User: The target is a bacterial response regulator: MATISVLLVDDEEEFLAFLKARLEGRGLNMFSAVNGLEALKTMDEHRIDVVVLDVRMPGMGGLEILRKTKQKHPLVEVILLSGHATVESAVEGLKLGAFDYVTKPSDISELVEKIKAAYARKETTEEKIRKARLDRIVRHPLAVFDEEE
The starting design is a 93-residue minibinder: SEEERQERFQEAAEEQLEYVERKIEEKEEAGVDDDDEDLRAFRLWRDQLRRIRRENLTPREAREAIKEVDDEDEKLDLKMNLISILRELEFNQ

Folding the sequences together gives this model.
């Protein structure tokens, strides 16, 4: 039974506490951050599988955080939370590599299903990388000594 | 102005009402149980949005109406949904 580690990023602390509690009740291992710098630090310090990220935030906005997340932690999947006025930004986030978005007010069951789907994609990608590394080693067991040849 | 802010608040609430009513219809057509947590939350917010429209509530009055709700979990759900609208208005100036 795999426990998915999820990082919530939103500048509204009360909303973070609210959503964290609802998602913990669904069996997820939850982390939270109130800004982009804290979010990136949390990803450096903890193994995070999925980031749920508010598109609209002061300072470093959600799309910039998304870009930095994919740059520094390319296997971490990102789901965007979008208000109705920010749907175009959420769609832009999909082009930048976000897994999906959810419109507010959030359907908690839908968000949970998308988190699980994002995690499944992350696991599939990790498996493909592992198999490619094994194939490289098996086909070229002396690759580490190529320059000796 | 306060008048412009009130107009934008009512417009935002109307947009959310359209969205919420569509989500409720989808869940009802899918046969989702009336006791489903998400369906109940959407119906609760729909009822509050209808009240905001019907009574032309201001943001302050909408917040006070939410305080009248006895159930603490329902009150928290309503509060978070109202905050979401208010944040959208501030971002869009």
């Amino acid at each position: 039974m795999a426990t998915i580690s999820v990082l919530l990023v939103d500048d509204e602390e009360e909303f973070l506490a609210f959503l964290k509690a609802r998602l913990e009740g669904r069996g997820l291992n939850m982390f939270s951050a109130v800004n982009g710098l804290e979010a990136l630090k949390t990803m450096d310090e903890h193994r995070i599988d999925v980031v749920v990220l508010d598109v609209r935030m002061p300072g470093m906005g959600g799309l910039e955080i998304l870009r930095k997340t994919k740059q520094k932690h390319p296997l971490v999947e990102v789901i965007l939370l979008s208000g109705h006025a920010t749907v175009e930004s959420a769609v832009e986030g999909l082009k930048l590599g976000a897994f999906d978005y959810v419109t507010k007010p959030s359907d908690i069951s839908e968000l949970v299903e998308k988190i699980k789907a994002a995690y499944a994609r992350k696991e599939t990608t990790e498996e493909k990388i592992r198999k490619a590394r094994l194939d490289r080693i098996v086909r070229h067991p002396l690759a580490v000594f190529d320059e000796e040849e | 102005s306060e008048e412009e802010r009130q107009e934008r608040f009512q417009e935002a609430a109307e947009e959310q009402l359209e969205y919420v009513e569509r989500k409720i219809e989808e869940k009802e057509e899918a046969g989702v149980d009336d006791d489903d947590e998400d369906l109940r939350a959407f119906r609760l917010w729909r009822d509050q949005l209808r009240r905001i429209r019907r009574e032309n509530l201001t943001p302050r009055e909408a917040r006070e109406a939410i305080k009248e709700v006895d159930d603490e979990d329902e009150k928290l759900d309503l509060k978070m949904n109202l905050i979401s609208i208010l944040r959208e208005l501030e971002f869009n100036q």
Where do they meet?

Advisor: The binder's fourth helix lies across target E14, F15 and F18, the acidic group D10, D11 and D54, and loops carrying R56 and H84. Its first and second helices meet target H84, R26 and the stretch from T103 to E110. All structures and binding effects here are computed, not measured.

User: Tell me whether L76->Y, I83->Q and E88->I together improve affinity.

Advisor: No, predicted affinity drops. Y76 stays against target F18 and hydrogen-bonds to the E14 backbone, and Q83 gains a hydrogen bond to target E12. But I88 only grazes the target's G83–A85 loop, losing the glutamate's hydrogen bond there. Burying less of that loop or losing the polar link may outweigh the gains.

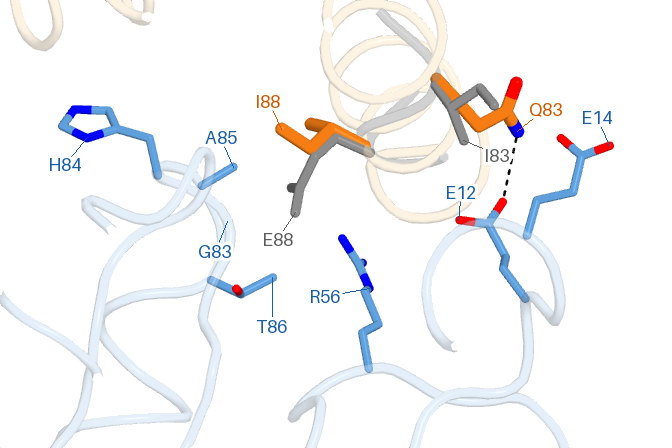
E88->I and I83->Q near target E12 and G83–A85, with old side chains gray, new ones orange and target residues blue. Each close-up shows one of several predicted models, with close polar atoms joined by dashes; some don't hold up in repeat predictions, and the text doesn't count them.

User: Do K79->E and R87->F make the association less stable?

Advisor: Yes, it is predicted to be far less stable, and the binder cannot be placed reliably. K79 pairs with target E14, and R87 with target D10, D11 and D54. Offering these acids another acid and an uncharged ring probably removes needed charge complementarity.

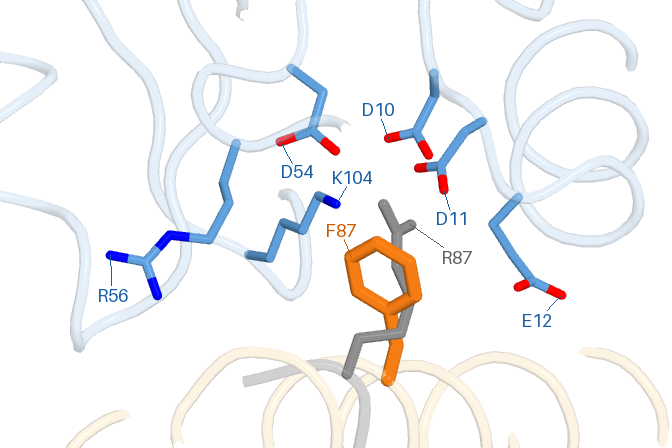
R87->F beside target D10, D11 and D54.

User: Hypothetically, would K27->N and D38->F make binding worse or better?

Advisor: Much worse in the prediction, with no trustworthy docking. K27 forms a salt bridge with target D107. D38 forms one with target R26 and hydrogen-bonds to S109 and the I108–S109 backbone. Phenylalanine's ring cannot supply those bonds, though the neutral N27 may share the blame.

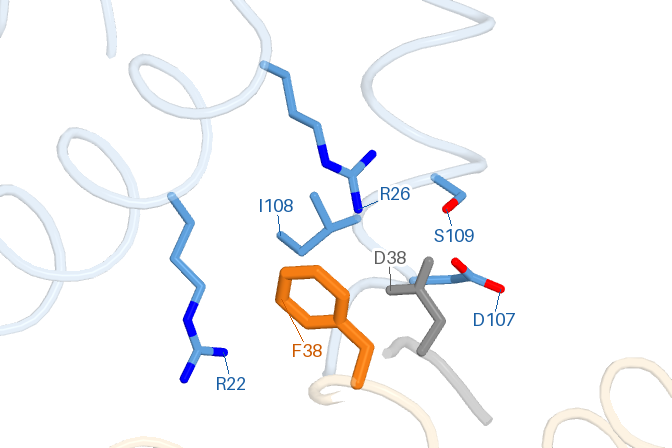
D38->F beside target R26, I108 and S109.

User: Does the variant with Q16->M, N81->K and E88->M bind less or more avidly than the best design so far?

Advisor: Far less avidly, as modelled, and its placement is uncertain. Originally Q16 rests against target H84, N81 brushes target P105, and E88 hydrogen-bonds to the target A85 backbone. Methionine is a poor substitute for that polar link, but the cause cannot be singled out.

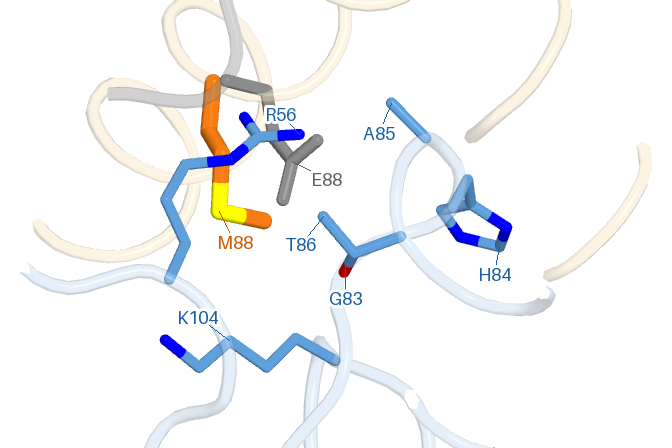
E88->M near target G83–A85, with the variant overlaid on the earlier design's pose.

User: R87->K plus E90->R: good idea or bad idea for binding?

Advisor: Good idea; predicted affinity rises. K87 preserves the arginine's salt bridges to target D10, D11 and D54. E90 has no lasting contact, whereas R90 reaches target D11 and E12. Swapping negative for positive charge beside these acids plausibly helps. Both mutations carry forward in the best design so far.

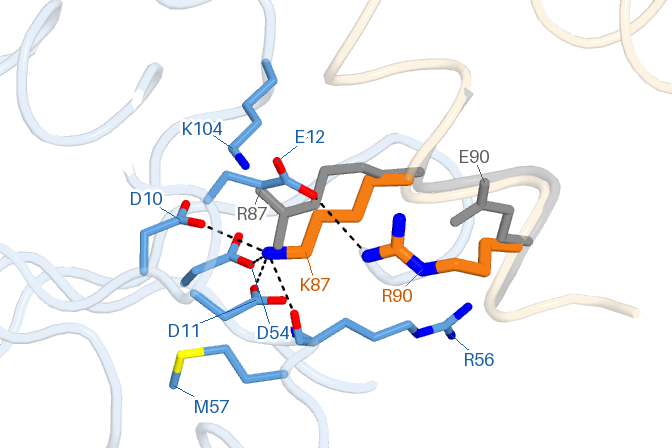
R87->K and E90->R beside target D10, D11, E12 and D54.

User: Should I prioritize D77->S with E88->D when choosing binders to make?

Advisor: No particular reason; predicted binding is about the same. S77 still touches target F18 but gives up the salt bridge to R22. The shorter D88 loses its hydrogen bonds to the target's H84–A85 backbone. Those links appear dispensable here, and the best design so far stands.

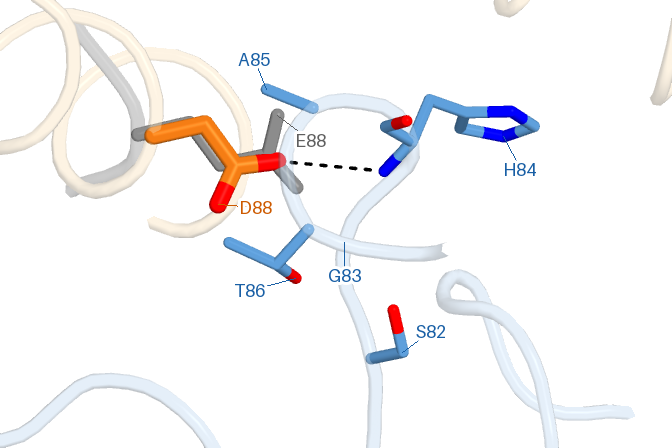
E88->D beside target G83, H84 and A85.

User: Tell me whether D38->P, F42->L and E88->D improve affinity.

Advisor: No, computed affinity drops sharply. P38 touches target D107 but lacks the aspartate's bonds to R26, I108 and S109. L42 loses the ring's contact with target D107, and D88 only skims its loop. Since D88 is tolerated alongside S77, the second-helix mutations are the likelier cause.

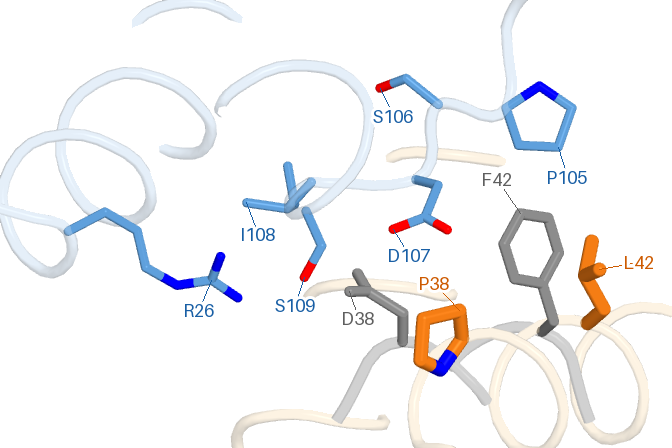
D38->P and F42->L near target R26 and D107–S109.

User: Do D38->N and R90->Q make the association less stable?

Advisor: Yes, the modelled association is less stable. N38 retains hydrogen bonds to target I108 and S109 but loses the R26 salt bridge, while Q90 lets go of target D11 and E12. Both mutations trade a charge for a neutral amide, suggesting that charge matters at one or both positions.

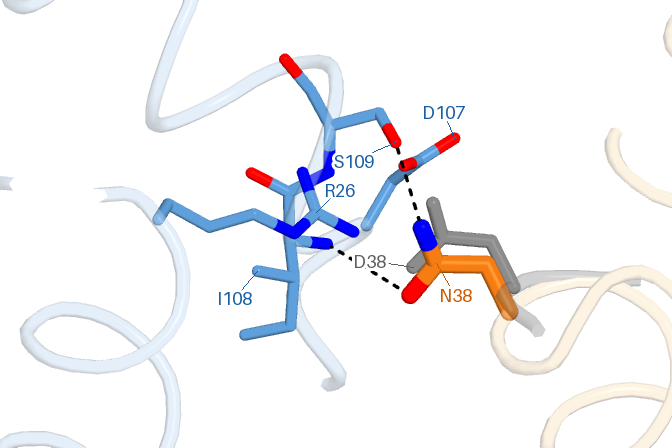
D38->N beside target R26, I108 and S109.

User: Would K27->Q with E88->D make binding worse or better?

Advisor: Much worse, by prediction. Q27 reduces the salt bridge with target D107 to a hydrogen bond, and D88 again makes only glancing contact around target H84. Given the earlier tolerance of D88, suspicion falls on losing the positive charge at 27, which K27->N also removes.

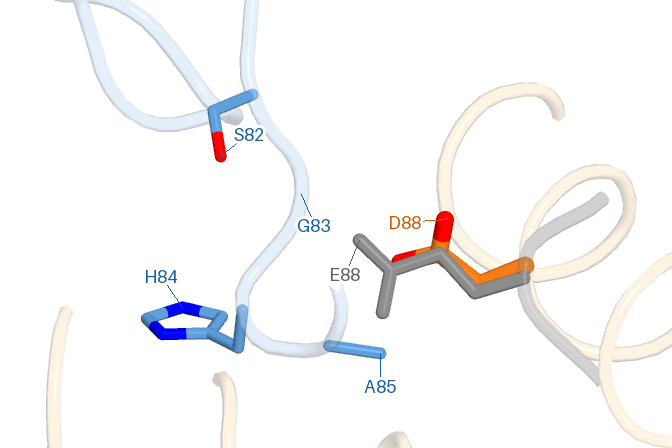
E88->D near target G83 and H84.

User: Does the V20->E, D77->S variant bind less or more avidly than the best design so far?

Advisor: It is expected to bind far less avidly. V20 brushes target P105; E20 instead pairs with target K104, while neighboring binder Y19 loses its hold on P105. S77 loses the target R22 salt bridge, as it does harmlessly alongside D88. So E20 may be disrupting more than its new bridge repays.

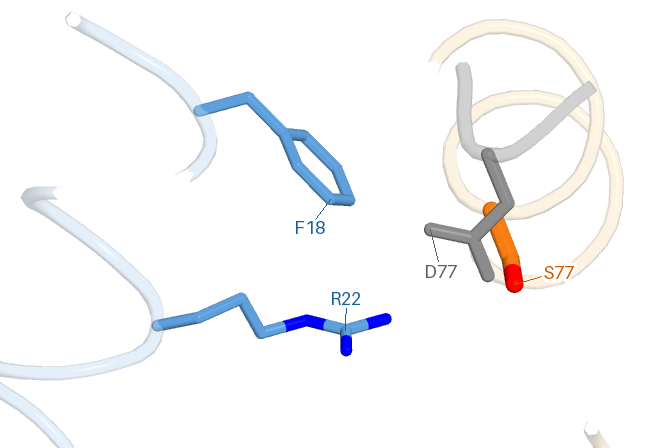
D77->S beside target F18 and R22.

User: Y19->Q, D38->L and E88->R: good idea or bad idea?

Advisor: Bad idea; predicted binding falls steeply, and no dependable complex emerges. Q19 removes the ring lying against target H84, T103 and P105. L38 cannot make the aspartate's polar bonds, and R88 reverses the charge at the target's G83–A85 loop. Any of these could contribute.

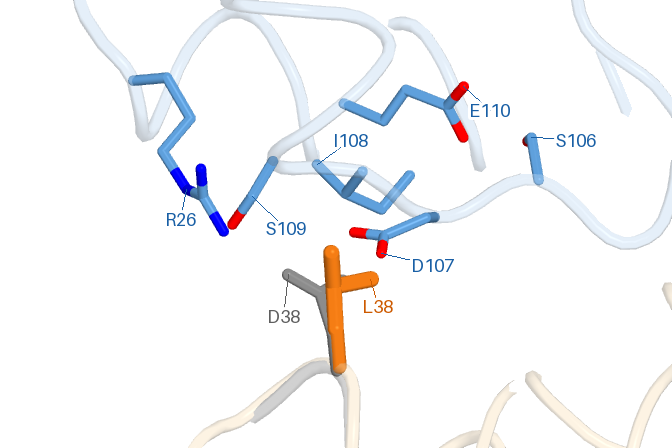
D38->L near target R26 and D107–S109, with the variant overlaid on the earlier design's pose.

User: Should I prioritize E29->A, M80->L and I83->K?

Advisor: Yes; predicted binding rises. Position 29 has no lasting target contact either way. L80 fills the methionine's place against target E14, F15 and F18. K83 turns a nonpolar contact with target E12 into salt bridges with E12 and E14, a plausible source of the gain, although binder R90 and D77 lose their bridges. All three mutations join the best design so far.

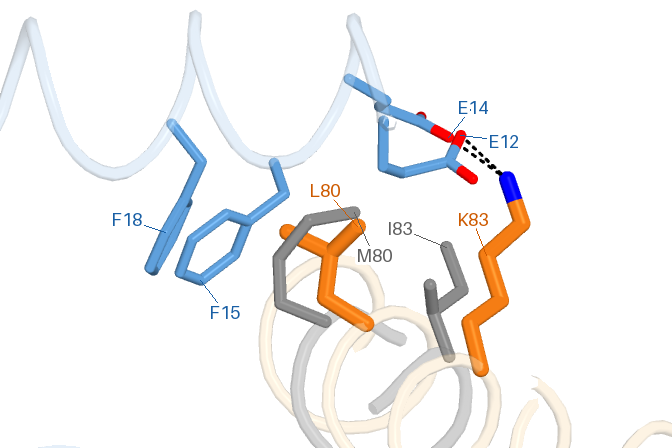
M80->L and I83->K beside target E12, E14, F15 and F18.

User: Tell me whether Y19->A and F91->N improve affinity.

Advisor: No, predicted affinity drops. A19 abandons the tyrosine's contact with target H84 and its hydrogen bonds to the T103 and P105 backbone. N91 keeps target R56, adding a backbone hydrogen bond, but loses M57 and P58. Binder V20 and F42 move against target P105, apparently without replacing the lost rings.

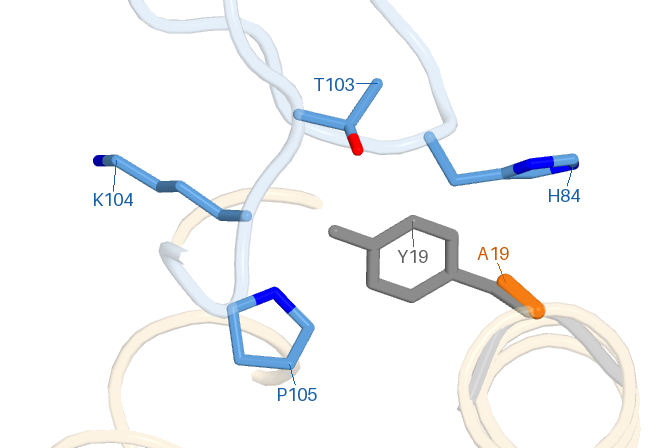
Y19->A beside target H84, T103 and P105.

User: Do K23->Y and D38->R make the association less stable?

Advisor: Yes, far less stable in the prediction, which finds no convincing binding mode. Y23 cannot form the lysine's salt bridges with target D107 and E110. R38 puts a positive charge where the aspartate pairs with target R26, so repulsion may compound the loss.

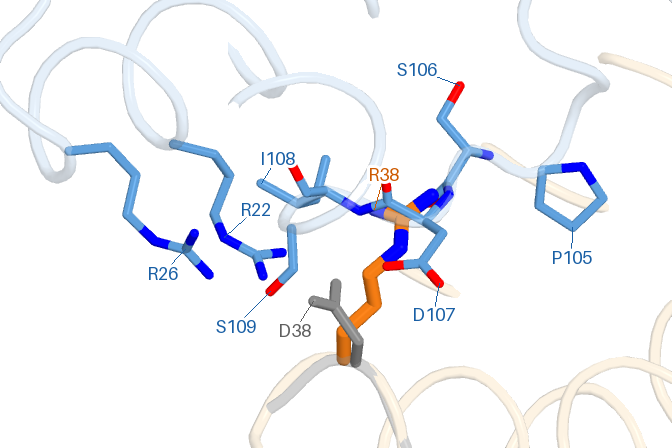
D38->R near target R22, R26 and D107–S109, with the variant overlaid on the earlier design's pose.

User: Hypothetically, would S84->D and F91->D make binding worse or better?

Advisor: Neither, as predicted. D84 turns a faint contact with target K104 into a salt bridge. D91 pairs with target R56 but gives up the ring's contacts with M57 and P58. Meanwhile binder K87 loses target D10 and D54, so gains and losses may cancel. Neither mutation is kept.

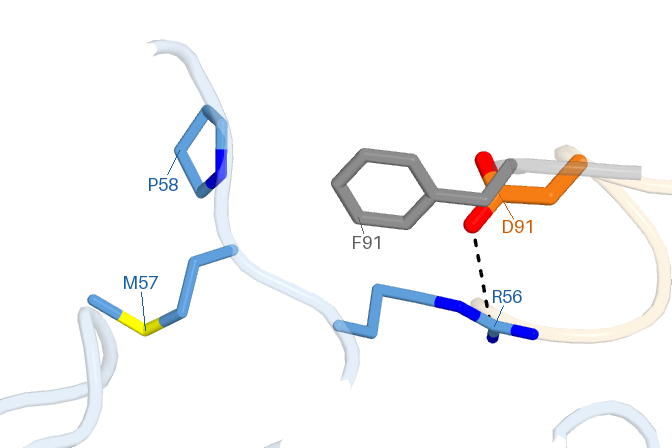
F91->D beside target R56, M57 and P58.

User: Does the A41->Q, E88->D variant bind less or more avidly than the best design so far?

Advisor: More avidly, as modelled. Q41 hydrogen-bonds to target R22, where alanine has no lasting contact, and binder D38 also picks up R22. D88 now forms a salt bridge with target R56 while staying against the G83–A85 loop. Earlier D88 designs lack that bridge and show no gain, so its value may depend on its surroundings, or Q41 may be responsible. Both mutations carry forward.

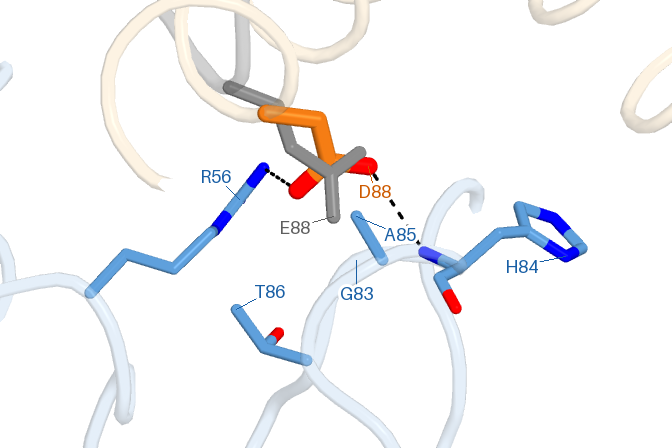
E88->D beside target R56 and G83–A85.

User: Q16->K and E37->Q: good idea or bad idea?

Advisor: Bad idea; computed binding drops sharply. K16 leaves target H84 to hydrogen-bond with the K104 backbone, and Q37 still touches target R22 but without a salt bridge. Binder Y19 also loses target H84, and D38 its hydrogen bond to I108. The damage may come from unsettling these neighbors.

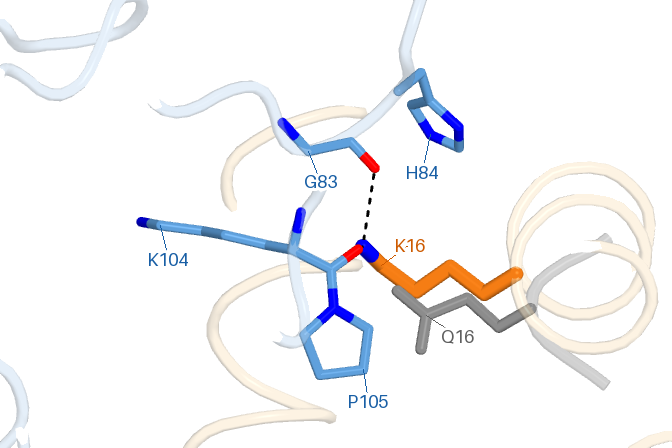
Q16->K near target H84 and K104.

User: Should I prioritize F42->Y, K79->R and F91->L?

Advisor: No, deprioritize them; predicted binding falls. Y42 stays against target P105 and D107 and adds hydrogen bonds to their backbone, and R79 preserves the target E14 salt bridge. L91 keeps target R56 but loses M57, and binder D38 loses target R22. These modest contact changes do not clearly explain the decline.

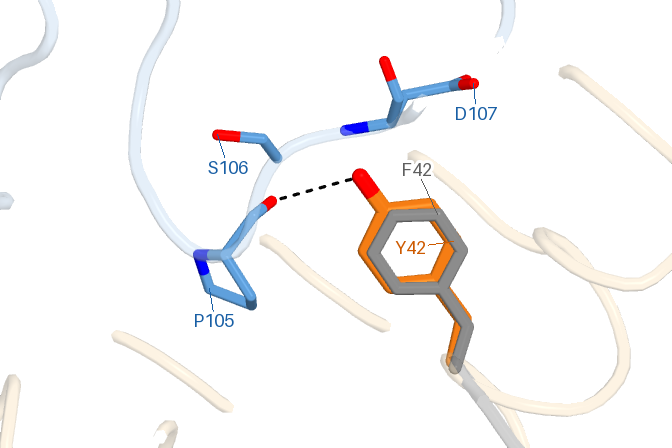
F42->Y beside target P105, S106 and D107.

User: Which design is best overall, and what does this target want?

Advisor: The best carries E29->A, A41->Q, M80->L, I83->K, R87->K, E88->D and E90->R. Its interface is confidently modelled, and it is predicted to bind far better than the start.
Its sequence is: SEEERQERFQEAAEEQLEYVERKIEEKEAAGVDDDDEDLRQFRLWRDQLRRIRRENLTPREAREAIKEVDDEDEKLDLKLNLKSILKDLRFNQ

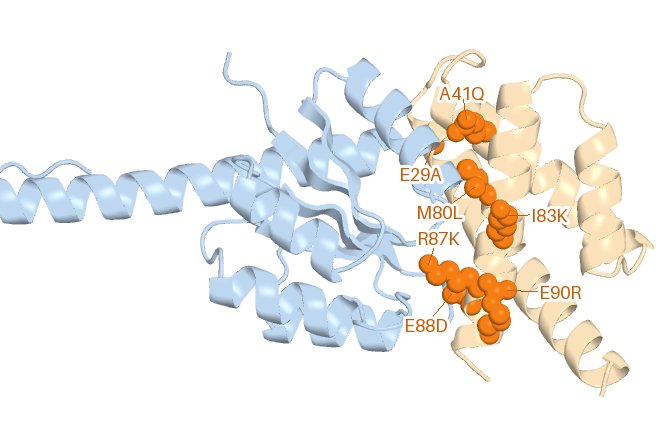
The final complex, with the target pale blue, the binder pale orange and side chains that differ from the start as orange spheres.

The predictions favor matching charge patch by patch, though mutations come in groups, so individual roles are inferred. Binder lysines at 79, 83 and 87 serve target E14, E12 and the D10, D11 and D54 cluster, while those at 23 and 27 serve target D107 and E110. Binder E37, D38 and Q41 answer target R22 and R26, with the small, acidic D38 also bonding to the I108–S109 backbone. Binder D88 can pair with target R56.

Between the charges, the predictions favor a hydrophobic residue at binder 80 against target F15 and F18, tyrosine at 19 against target H84 and P105, and phenylalanine at 42 against target P105 and D107. Position 91 accepts phenylalanine or, alongside D84, aspartate.

Avoid replacing D38, since every design that does so fares worse in the predictions. Also avoid removing the positive charges that face the target's acids, shrinking Y19, or adding a salt bridge or hydrogen bond at the expense of neighboring contacts.